The antibody in this design run covers one face of a β-sheet, some neighboring loops and the side of a helix on an HPF/RaiA family ribosome-associated protein from Bacteroidota. It is a mixed surface, with aromatic rings set among charged and polar side chains. None of these binders has been made or assayed, so every structure and binding effect here is a prediction.

Target sequence: MKYTENYEGIKLDVQAVDINVDAAVQERIRKLLSRLGRYYRGITHADVYLEDKDTKSTKQKQVSIRLGVAGQDPFAAEYGDEFMALLAAVEEKLRRQLEKR

Starting antibody Fv: VH: EVQLVESGGGLVQPGGSLRLSCAASGFTYDDYFDHWVRQAPGKGLEWVASIKSDGSYTYYADSVKGRFTISADTSKNTAYLQMNSLRAEDTAVYYCARTSLDGTSGLSFEYWGQGTLVTVSS VL: DIQMTQSPSSLSASVGDRVTITCRASQSIISFLAWYQQKPGKAPKLLIYSASSLQSGVPSRFSGSRSGTDFTLTISSLQPEDFATYYCQQTARMPFTFGEGTKVEIK

Co-folded model of the target and the binder:
Amino acid sequence: MKYTENYEGIKLDVQAVDINVDAAVQERIRKLLSRLGRYYRGITHADVYLEDKDTKSTKQKQVSIRLGVAGQDPFAAEYGDEFMALLAAVEEKLRRQLEKR
Amino acid sequence: EVQLVESGGGLVQPGGSLRLSCAASGFTYDDYFDHWVRQAPGKGLEWVASIKSDGSYTYYADSVKGRFTISADTSKNTAYLQMNSLRAEDTAVYYCARTSLDGTSGLSFEYWGQGTLVTVSS
Amino acid sequence: DIQMTQSPSSLSASVGDRVTITCRASQSIISFLAWYQQKPGKAPKLLIYSASSLQSGVPSRFSGSRSGTDFTLTISSLQPEDFATYYCQQTARMPFTFGEGTKVEIK
């Protein structure tokens, strides 16, 4: 699944490898951008990468997010079992990076 | 400052084993991947394996799966590559590299060691 | 797996030349691409991350760009220390695949 959206002035580019991202996960991504936009007004785009590897021997989900800003772009990644938990953890990492600016 | 140092390379016969070490120092973050990347003489770079800092995630190139095991000992700030059933095509310089999972460099390999040579020959 | 097709395999150039190296991904990787420089007998060094972001300490004559799945490394005015081999790498997902490399030589 791949989609591009303009959300609250942010160009959102989402790649979900070999999976359909359900409406709850899509809305959680939008919520992430809305909250981060309140902490930092200069976010112009977001690159979101989601993957669910079908392997029994490892934690199989990945979330990676890069935010486009002036200067160095914030980035965070998490690996684990549930997209909702990974998105929350990535949001917190990005928030800390934006607050240091 | 930050440093990665590989060790454990050498000459080994086909079918033999070696264990490589990657000692890390000077790093101030705790959420990262350690990687092994190899380069055969006169050839390009080939990713081999990665391990997350908490040991919860590992992944291997198909060419080494089942023969190589990546591991980490956080008390020693050291990652390892156990190489079994070695073949001539495993002959390469082996680099370790590190990626921060909480930084600005994406999943790029920010820091590299200087490499250790593994030669698999009769 | 994501294949990275890098071109050219080698090029010859003079000091002061503008040099362009290209990489194509076999599927979308968004902006998750890195460029590395490697000199003989040395480890690779990160130049560009996230397609276009310059790593700290890297000279501003290096730049990266993206058009879809096509990525370009540009050296605006080649210097003597830039004669090296350059690799792209996709950093979207494992396996983290590299391009075949581009050797930049003195003309």

H: and L: mark the heavy and light chains, and residues without a prefix belong to the target. Numbering runs sequentially along each chain, without an antibody scheme. Each candidate is compared with the parent, the best design so far.

At the start, CDR-H3 forms backbone hydrogen bonds with the target's F75 and A77 and reaches the helix at K93 and Q97. The light chain covers the sheet around D47, Y49 and R66.

What happens when two small residues, in CDR-H3 and CDR-L1, grow through H:G103T/L:S31Y? The candidate is far inferior by the score, and it cannot be placed on the target with confidence. In the parent, H:G103 bonds backbone to backbone with F75, while L:S31 hydrogen-bonds to D47 and R66. A branched threonine may distort the loop, or tyrosine may crowd the sheet, but the pair cannot tell us which.

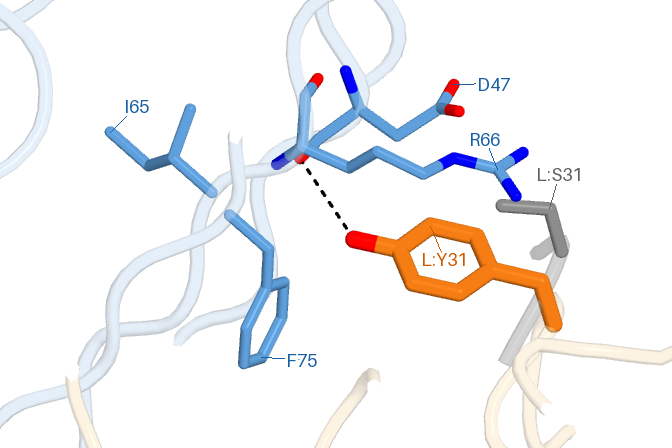
L:S31Y near D47, R66 and F75, with the old side chain in gray, the new one in orange and target residues in blue. The close-ups each come from a single predicted structure, whose polar contacts are dashed; the text goes by what most predictions agree on, which may be fewer bonds.

How does H:F33Y/L:I30L fare, adding a hydroxyl in CDR-H1 and moving a branch in CDR-L1? It is predicted to weaken binding greatly. H:Y33 still rests on Y79, and L:L30 on Q15 and D47, so the local contacts explain little. Farther off, H:T104 loses Q72 and D73, hinting that even conservative substitutions can shift the fit.

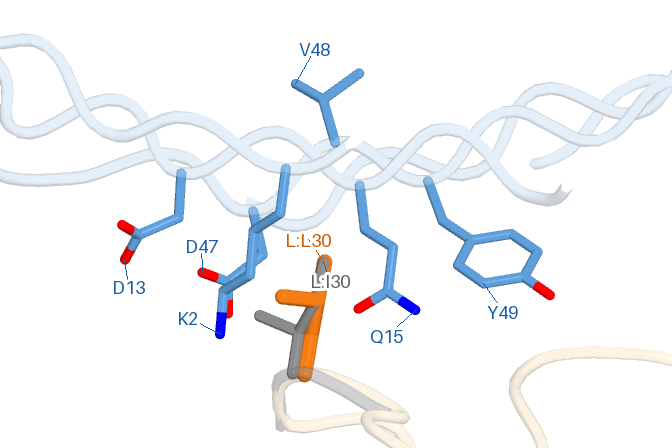
L:I30L with Q15, D47 and neighboring target residues.

What does H:G106P/H:L107N do to CDR-H3? By the score, the result is much inferior. Proline settles against F75, which glycine only grazed, but asparagine gives up leucine's packing on that ring. H:D102 also loses its hydrogen bond to Q97. A stiffer backbone or a poorly partnered amide could be responsible.

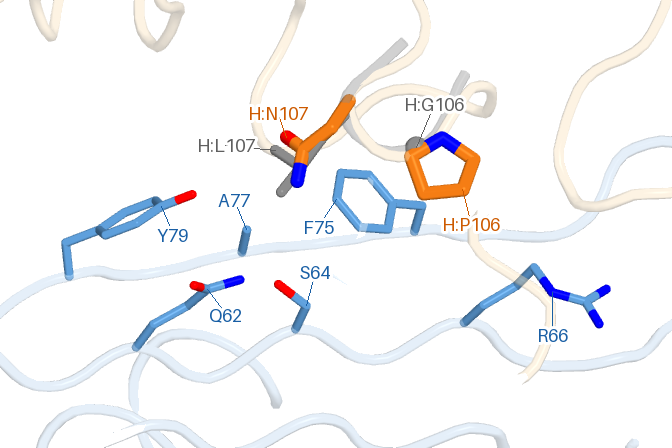
H:G106P/H:L107N beside S64, F75, A77 and Y79.

How do the longer polar side chains of L:I30Q/L:S31R suit CDR-L1? Predicted binding is essentially unchanged. Glutamine keeps isoleucine's contacts with Q15 and D47 and adds hydrogen bonds to the backbone of D13 and V48. Arginine drops serine's two hydrogen bonds and brings positive charge close to R66. Gains and losses may cancel, and the parent stays.

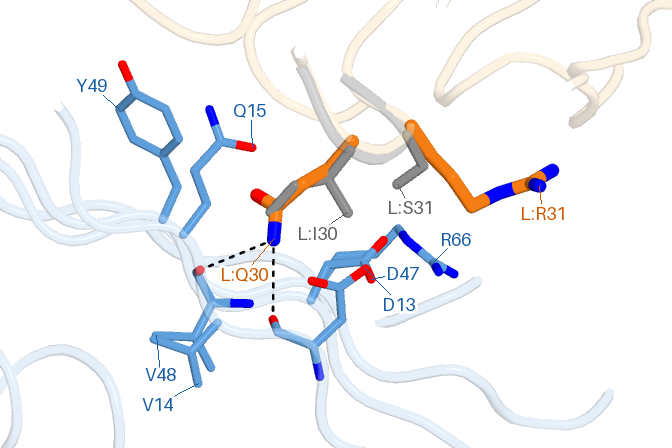
L:I30Q/L:S31R among D13, Q15, D47, V48 and R66.

What about H:D102E/L:S28D, which lengthens an acid in CDR-H3 and adds one in CDR-L1? This pair is predicted to strengthen binding and becomes the parent. Aspartate at H:102 lay against K93 and hydrogen-bonded to Q97, whereas glutamate lies against both and forms a salt bridge with R96. L:D28 trades serine's hydrogen bond to Q15 for packing there and a salt bridge with K2. Both acids find positive partners, though their shares of the gain are unknown.

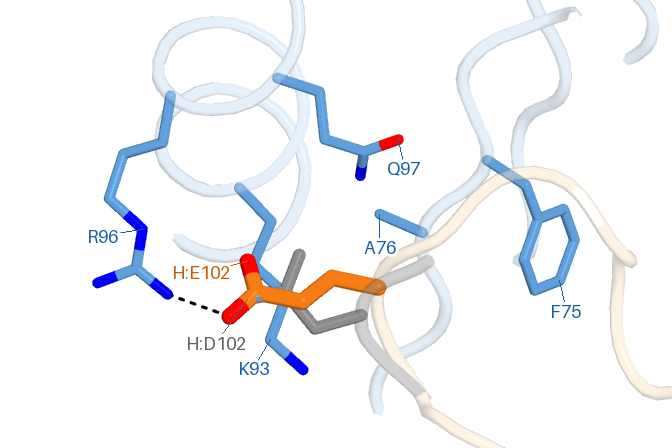
H:D102E beside K93, R96 and Q97.

What if the acid moves one place along CDR-H3, with H:L101D/H:E102T? Predicted binding weakens sharply. H:D101 keeps leucine's backbone bond to A77 and gains a salt bridge with K93, but threonine cannot preserve the one with R96. The backbone bond between H:G103 and F75 also disappears. A new charge pair apparently does not make up for these losses.

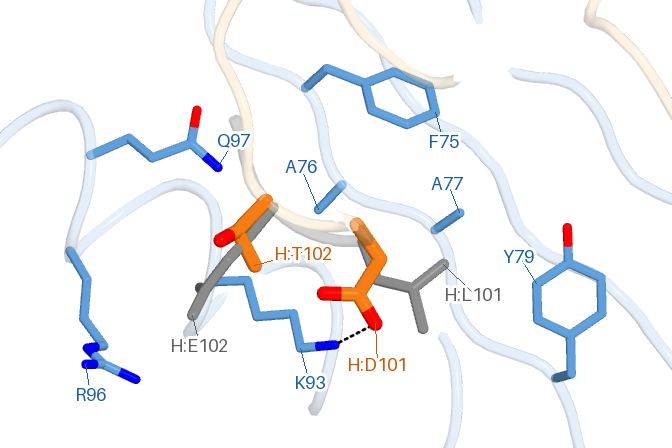
H:L101D/H:E102T with F75, A77, K93, R96 and Q97.

Where does H:L107G/L:D28S lead, removing a CDR-H3 side chain and restoring the CDR-L1 serine? The candidate is superior by the score, and both substitutions carry forward. Glycine surrenders leucine's packing on F75 and A77, and serine exchanges the K2 salt bridge for its old hydrogen bond to Q15. Meanwhile, L:I30 gains contact with D13 and V48, and L:F32 with S64. Less bulk may let the light chain settle closer, although neither substitution is tested alone.

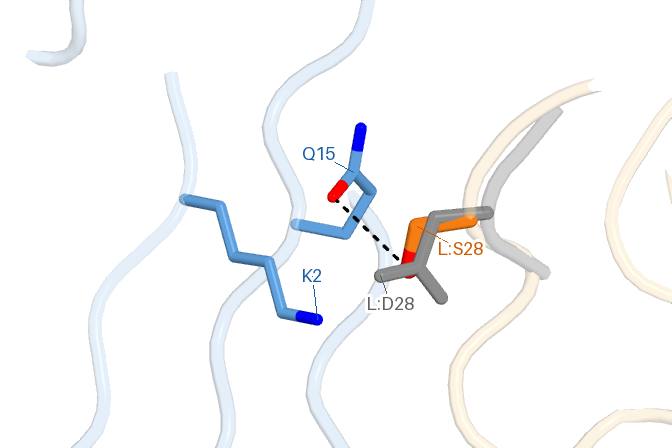
L:D28S next to K2 and Q15.

How does the interface take H:Y57V in CDR-H2 together with L:S31E in CDR-L1? The pair is predicted to weaken binding. Valine touches Q60 in place of tyrosine's contact with the Y79 ring. Glutamate forms a salt bridge with R66 but sits near the negative D47, to which serine had hydrogen-bonded. With opposite charges side by side on the target, attracting one can mean repelling the other.

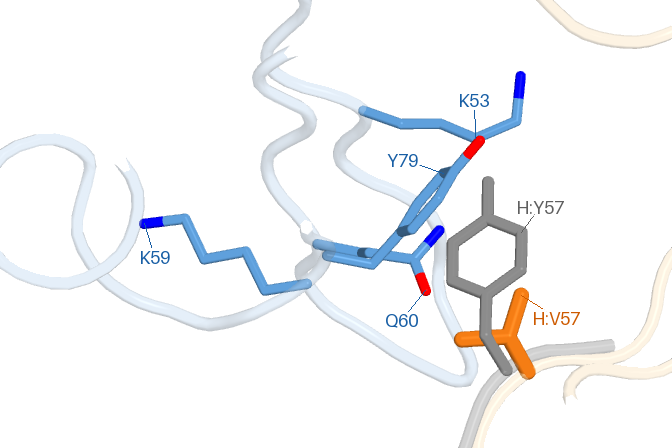
H:Y57V with K59, Q60 and Y79.

What comes of H:S105N, a single polar swap in CDR-H3? It proves superior by the score and joins the parent. Serine had no consistent target contact, and asparagine only brushes F75. The gain belongs to this substitution, but the contacts do not explain it. An effect on loop shape is one possibility.

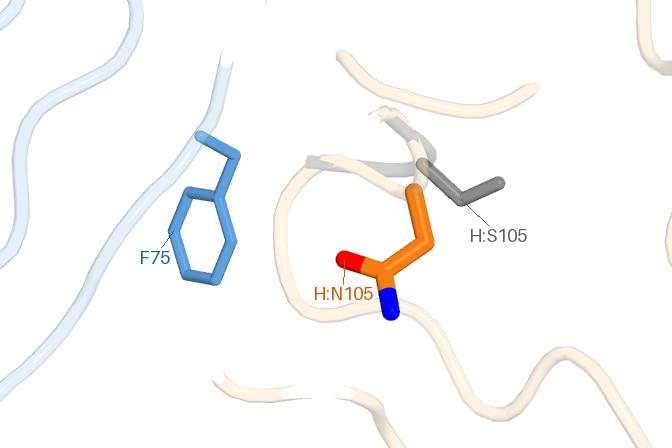
H:S105N near F75.

What follows when H:Y59N/L:F32L replaces aromatic rings in CDR-H2 and CDR-L1? A large weakening of binding is predicted. Asparagine scarcely reaches K53, on which tyrosine rested. Phenylalanine spanned D47, Y49, S64, R66 and F75, and leucine retains only Y49. Flat rings seem well suited to covering this surface, though the two losses cannot be separated.

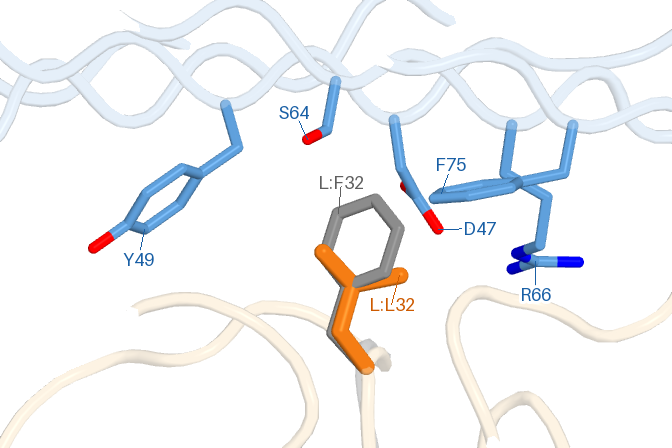
L:F32L facing D47, Y49, S64, R66 and F75.

How does L:S31N/L:F96I, in CDR-L1 and CDR-L3, compare? It is inferior by the score. Asparagine hydrogen-bonds to D47, which serine now only skims in the parent. Isoleucine loses phenylalanine's faint contact with Y79, and H:Y59 leaves K53 for Q60. That rearrangement may outweigh the added bond.

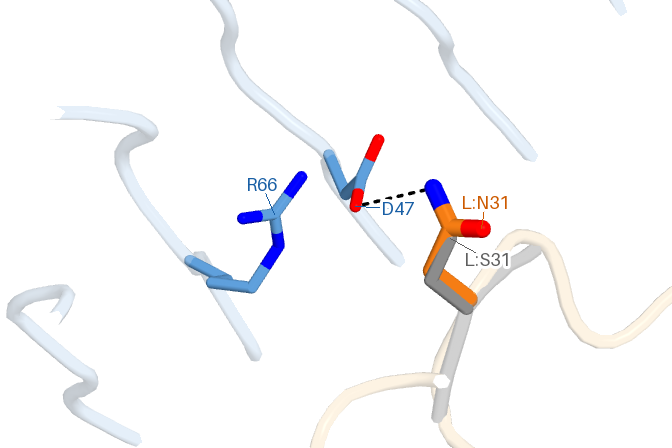
L:S31N beside D47 and R66.

What does a ring at the neighboring CDR-L1 position, L:I29F, bring? Predicted binding stays about level, and the parent is kept. Both side chains make only glancing contact with the target's Y49, so the extra bulk probably has little to work with.

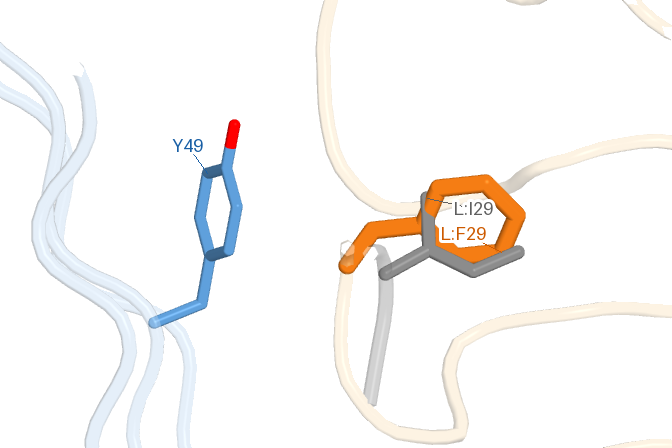
L:I29F near the target's Y49.

What is the effect of H:G103V in CDR-H3 with L:S53Y in CDR-L2? The candidate is greatly inferior by the score, with no reliable binding pose. Previously, H:G103 bonded to the F75 backbone and L:S53 lay at the fringe of R66 and D73. Both candidates that put a branched residue at H:103 lose the pose, suggesting a need for glycine's small size or flexibility. Each also adds a tyrosine elsewhere, so the case remains open.

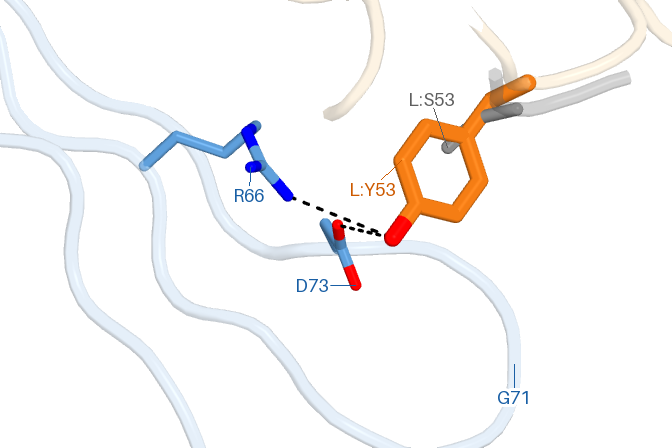
L:S53Y with R66, G71 and D73.

How does an acid in CDR-H2, H:S56D, play out? The score shows no real difference, so it is not retained. Aspartate keeps serine's contact with K59 and adds a salt bridge. Pairing with a flexible loop lysine may barely repay the cost of taking both charges away from water.

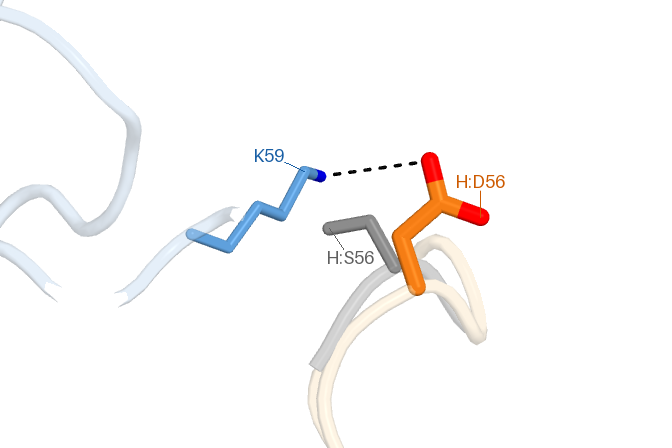
H:S56D beside K59.

What about L:S31R in CDR-L1, this time with L:M94F in CDR-L3? Binding is predicted to be much the same, and the parent stands. Arginine leans on D47 more than serine does, but again approaches the positive R66. Phenylalanine meets Y79, while methionine's backbone hydrogen bond to K53 is lost. Each position appears to trade one advantage for another.

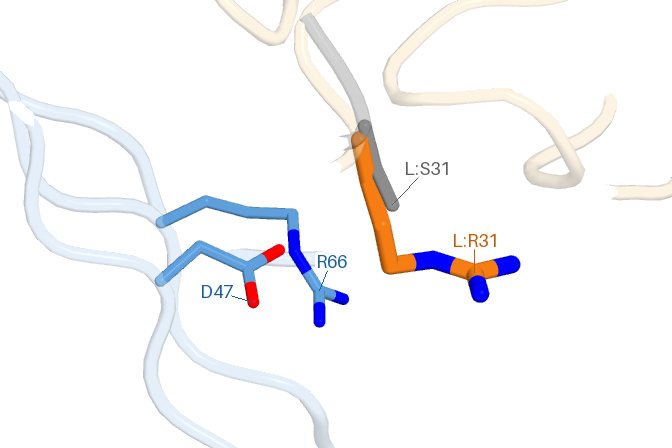
L:S31R with D47 and R66.

What happens with H:G107I in CDR-H3 and L:Y49L in the light-chain framework? They are predicted to weaken binding substantially. Isoleucine restores packing on F75 and A77, and leucine loses tyrosine's slight contact with Q72 and D73. Elsewhere, H:E102 comes off Q97 and L:F32 off D47. Bulk at H:107 may prop the interface apart, consistent with the earlier gain alongside glycine, but the framework substitution could also be responsible.

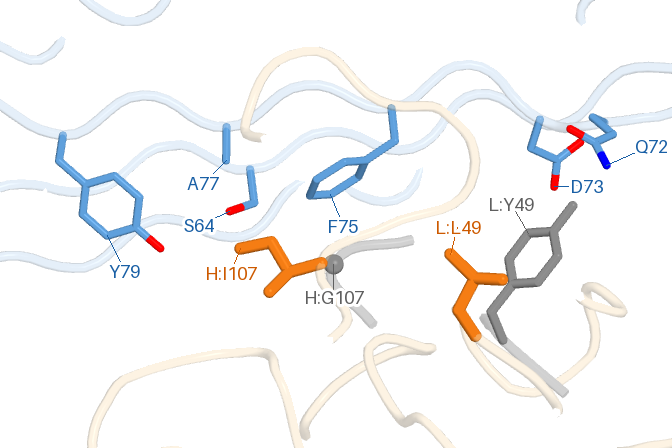
H:G107I/L:Y49L with Q72, D73, F75 and A77.

What does shortening the CDR-H3 acid with H:E102D do? Predicted binding hardly moves, and glutamate stays. Aspartate keeps the K93 contact and the R96 salt bridge, and hydrogen-bonds to Q97 where glutamate packed against it. In this setting, either length seems to serve.

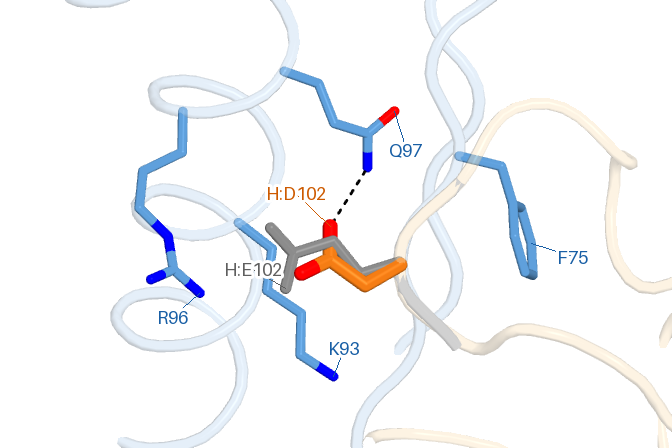
H:E102D beside K93, R96 and Q97.

The best design overall carries H:D102E/H:S105N/H:L107G, all in CDR-H3, with the light chain back at its starting sequence. It is far superior to the start by the score, and its interface is modelled with confidence.

Final sequence: VH: EVQLVESGGGLVQPGGSLRLSCAASGFTYDDYFDHWVRQAPGKGLEWVASIKSDGSYTYYADSVKGRFTISADTSKNTAYLQMNSLRAEDTAVYYCARTSLEGTNGGSFEYWGQGTLVTVSS VL: DIQMTQSPSSLSASVGDRVTITCRASQSIISFLAWYQQKPGKAPKLLIYSASSLQSGVPSRFSGSRSGTDFTLTISSLQPEDFATYYCQQTARMPFTFGEGTKVEIK

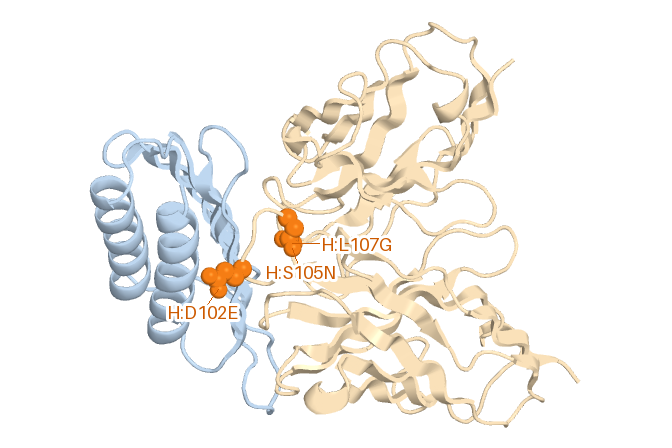
The whole final complex, with the target in pale blue, the binder in pale orange and side chains that differ from the start as orange spheres.

For this target, the predictions favor a CDR-H3 that pairs its backbone with F75 and A77 through H:G103 and H:L101, and presents glutamate or aspartate at H:102 to K93, R96 and Q97. They also favor asparagine at H:105, the only gain traced to a single substitution, and glycine at H:107. Around that loop, the preferred designs keep aromatic rings: L:F32 across the sheet, H:F33 and H:Y57 on Y79, and H:Y59 on K53. Serine remains a good choice at L:31, beside the opposing charges of D47 and R66.

The predictions argue against branching at H:103, bulk at H:107 and shrinking those rings, though that evidence comes from paired substitutions. They give little reason to chase peripheral salt bridges such as the one to K59, or extra contacts that come at the expense of the CDR-H3 backbone bonds.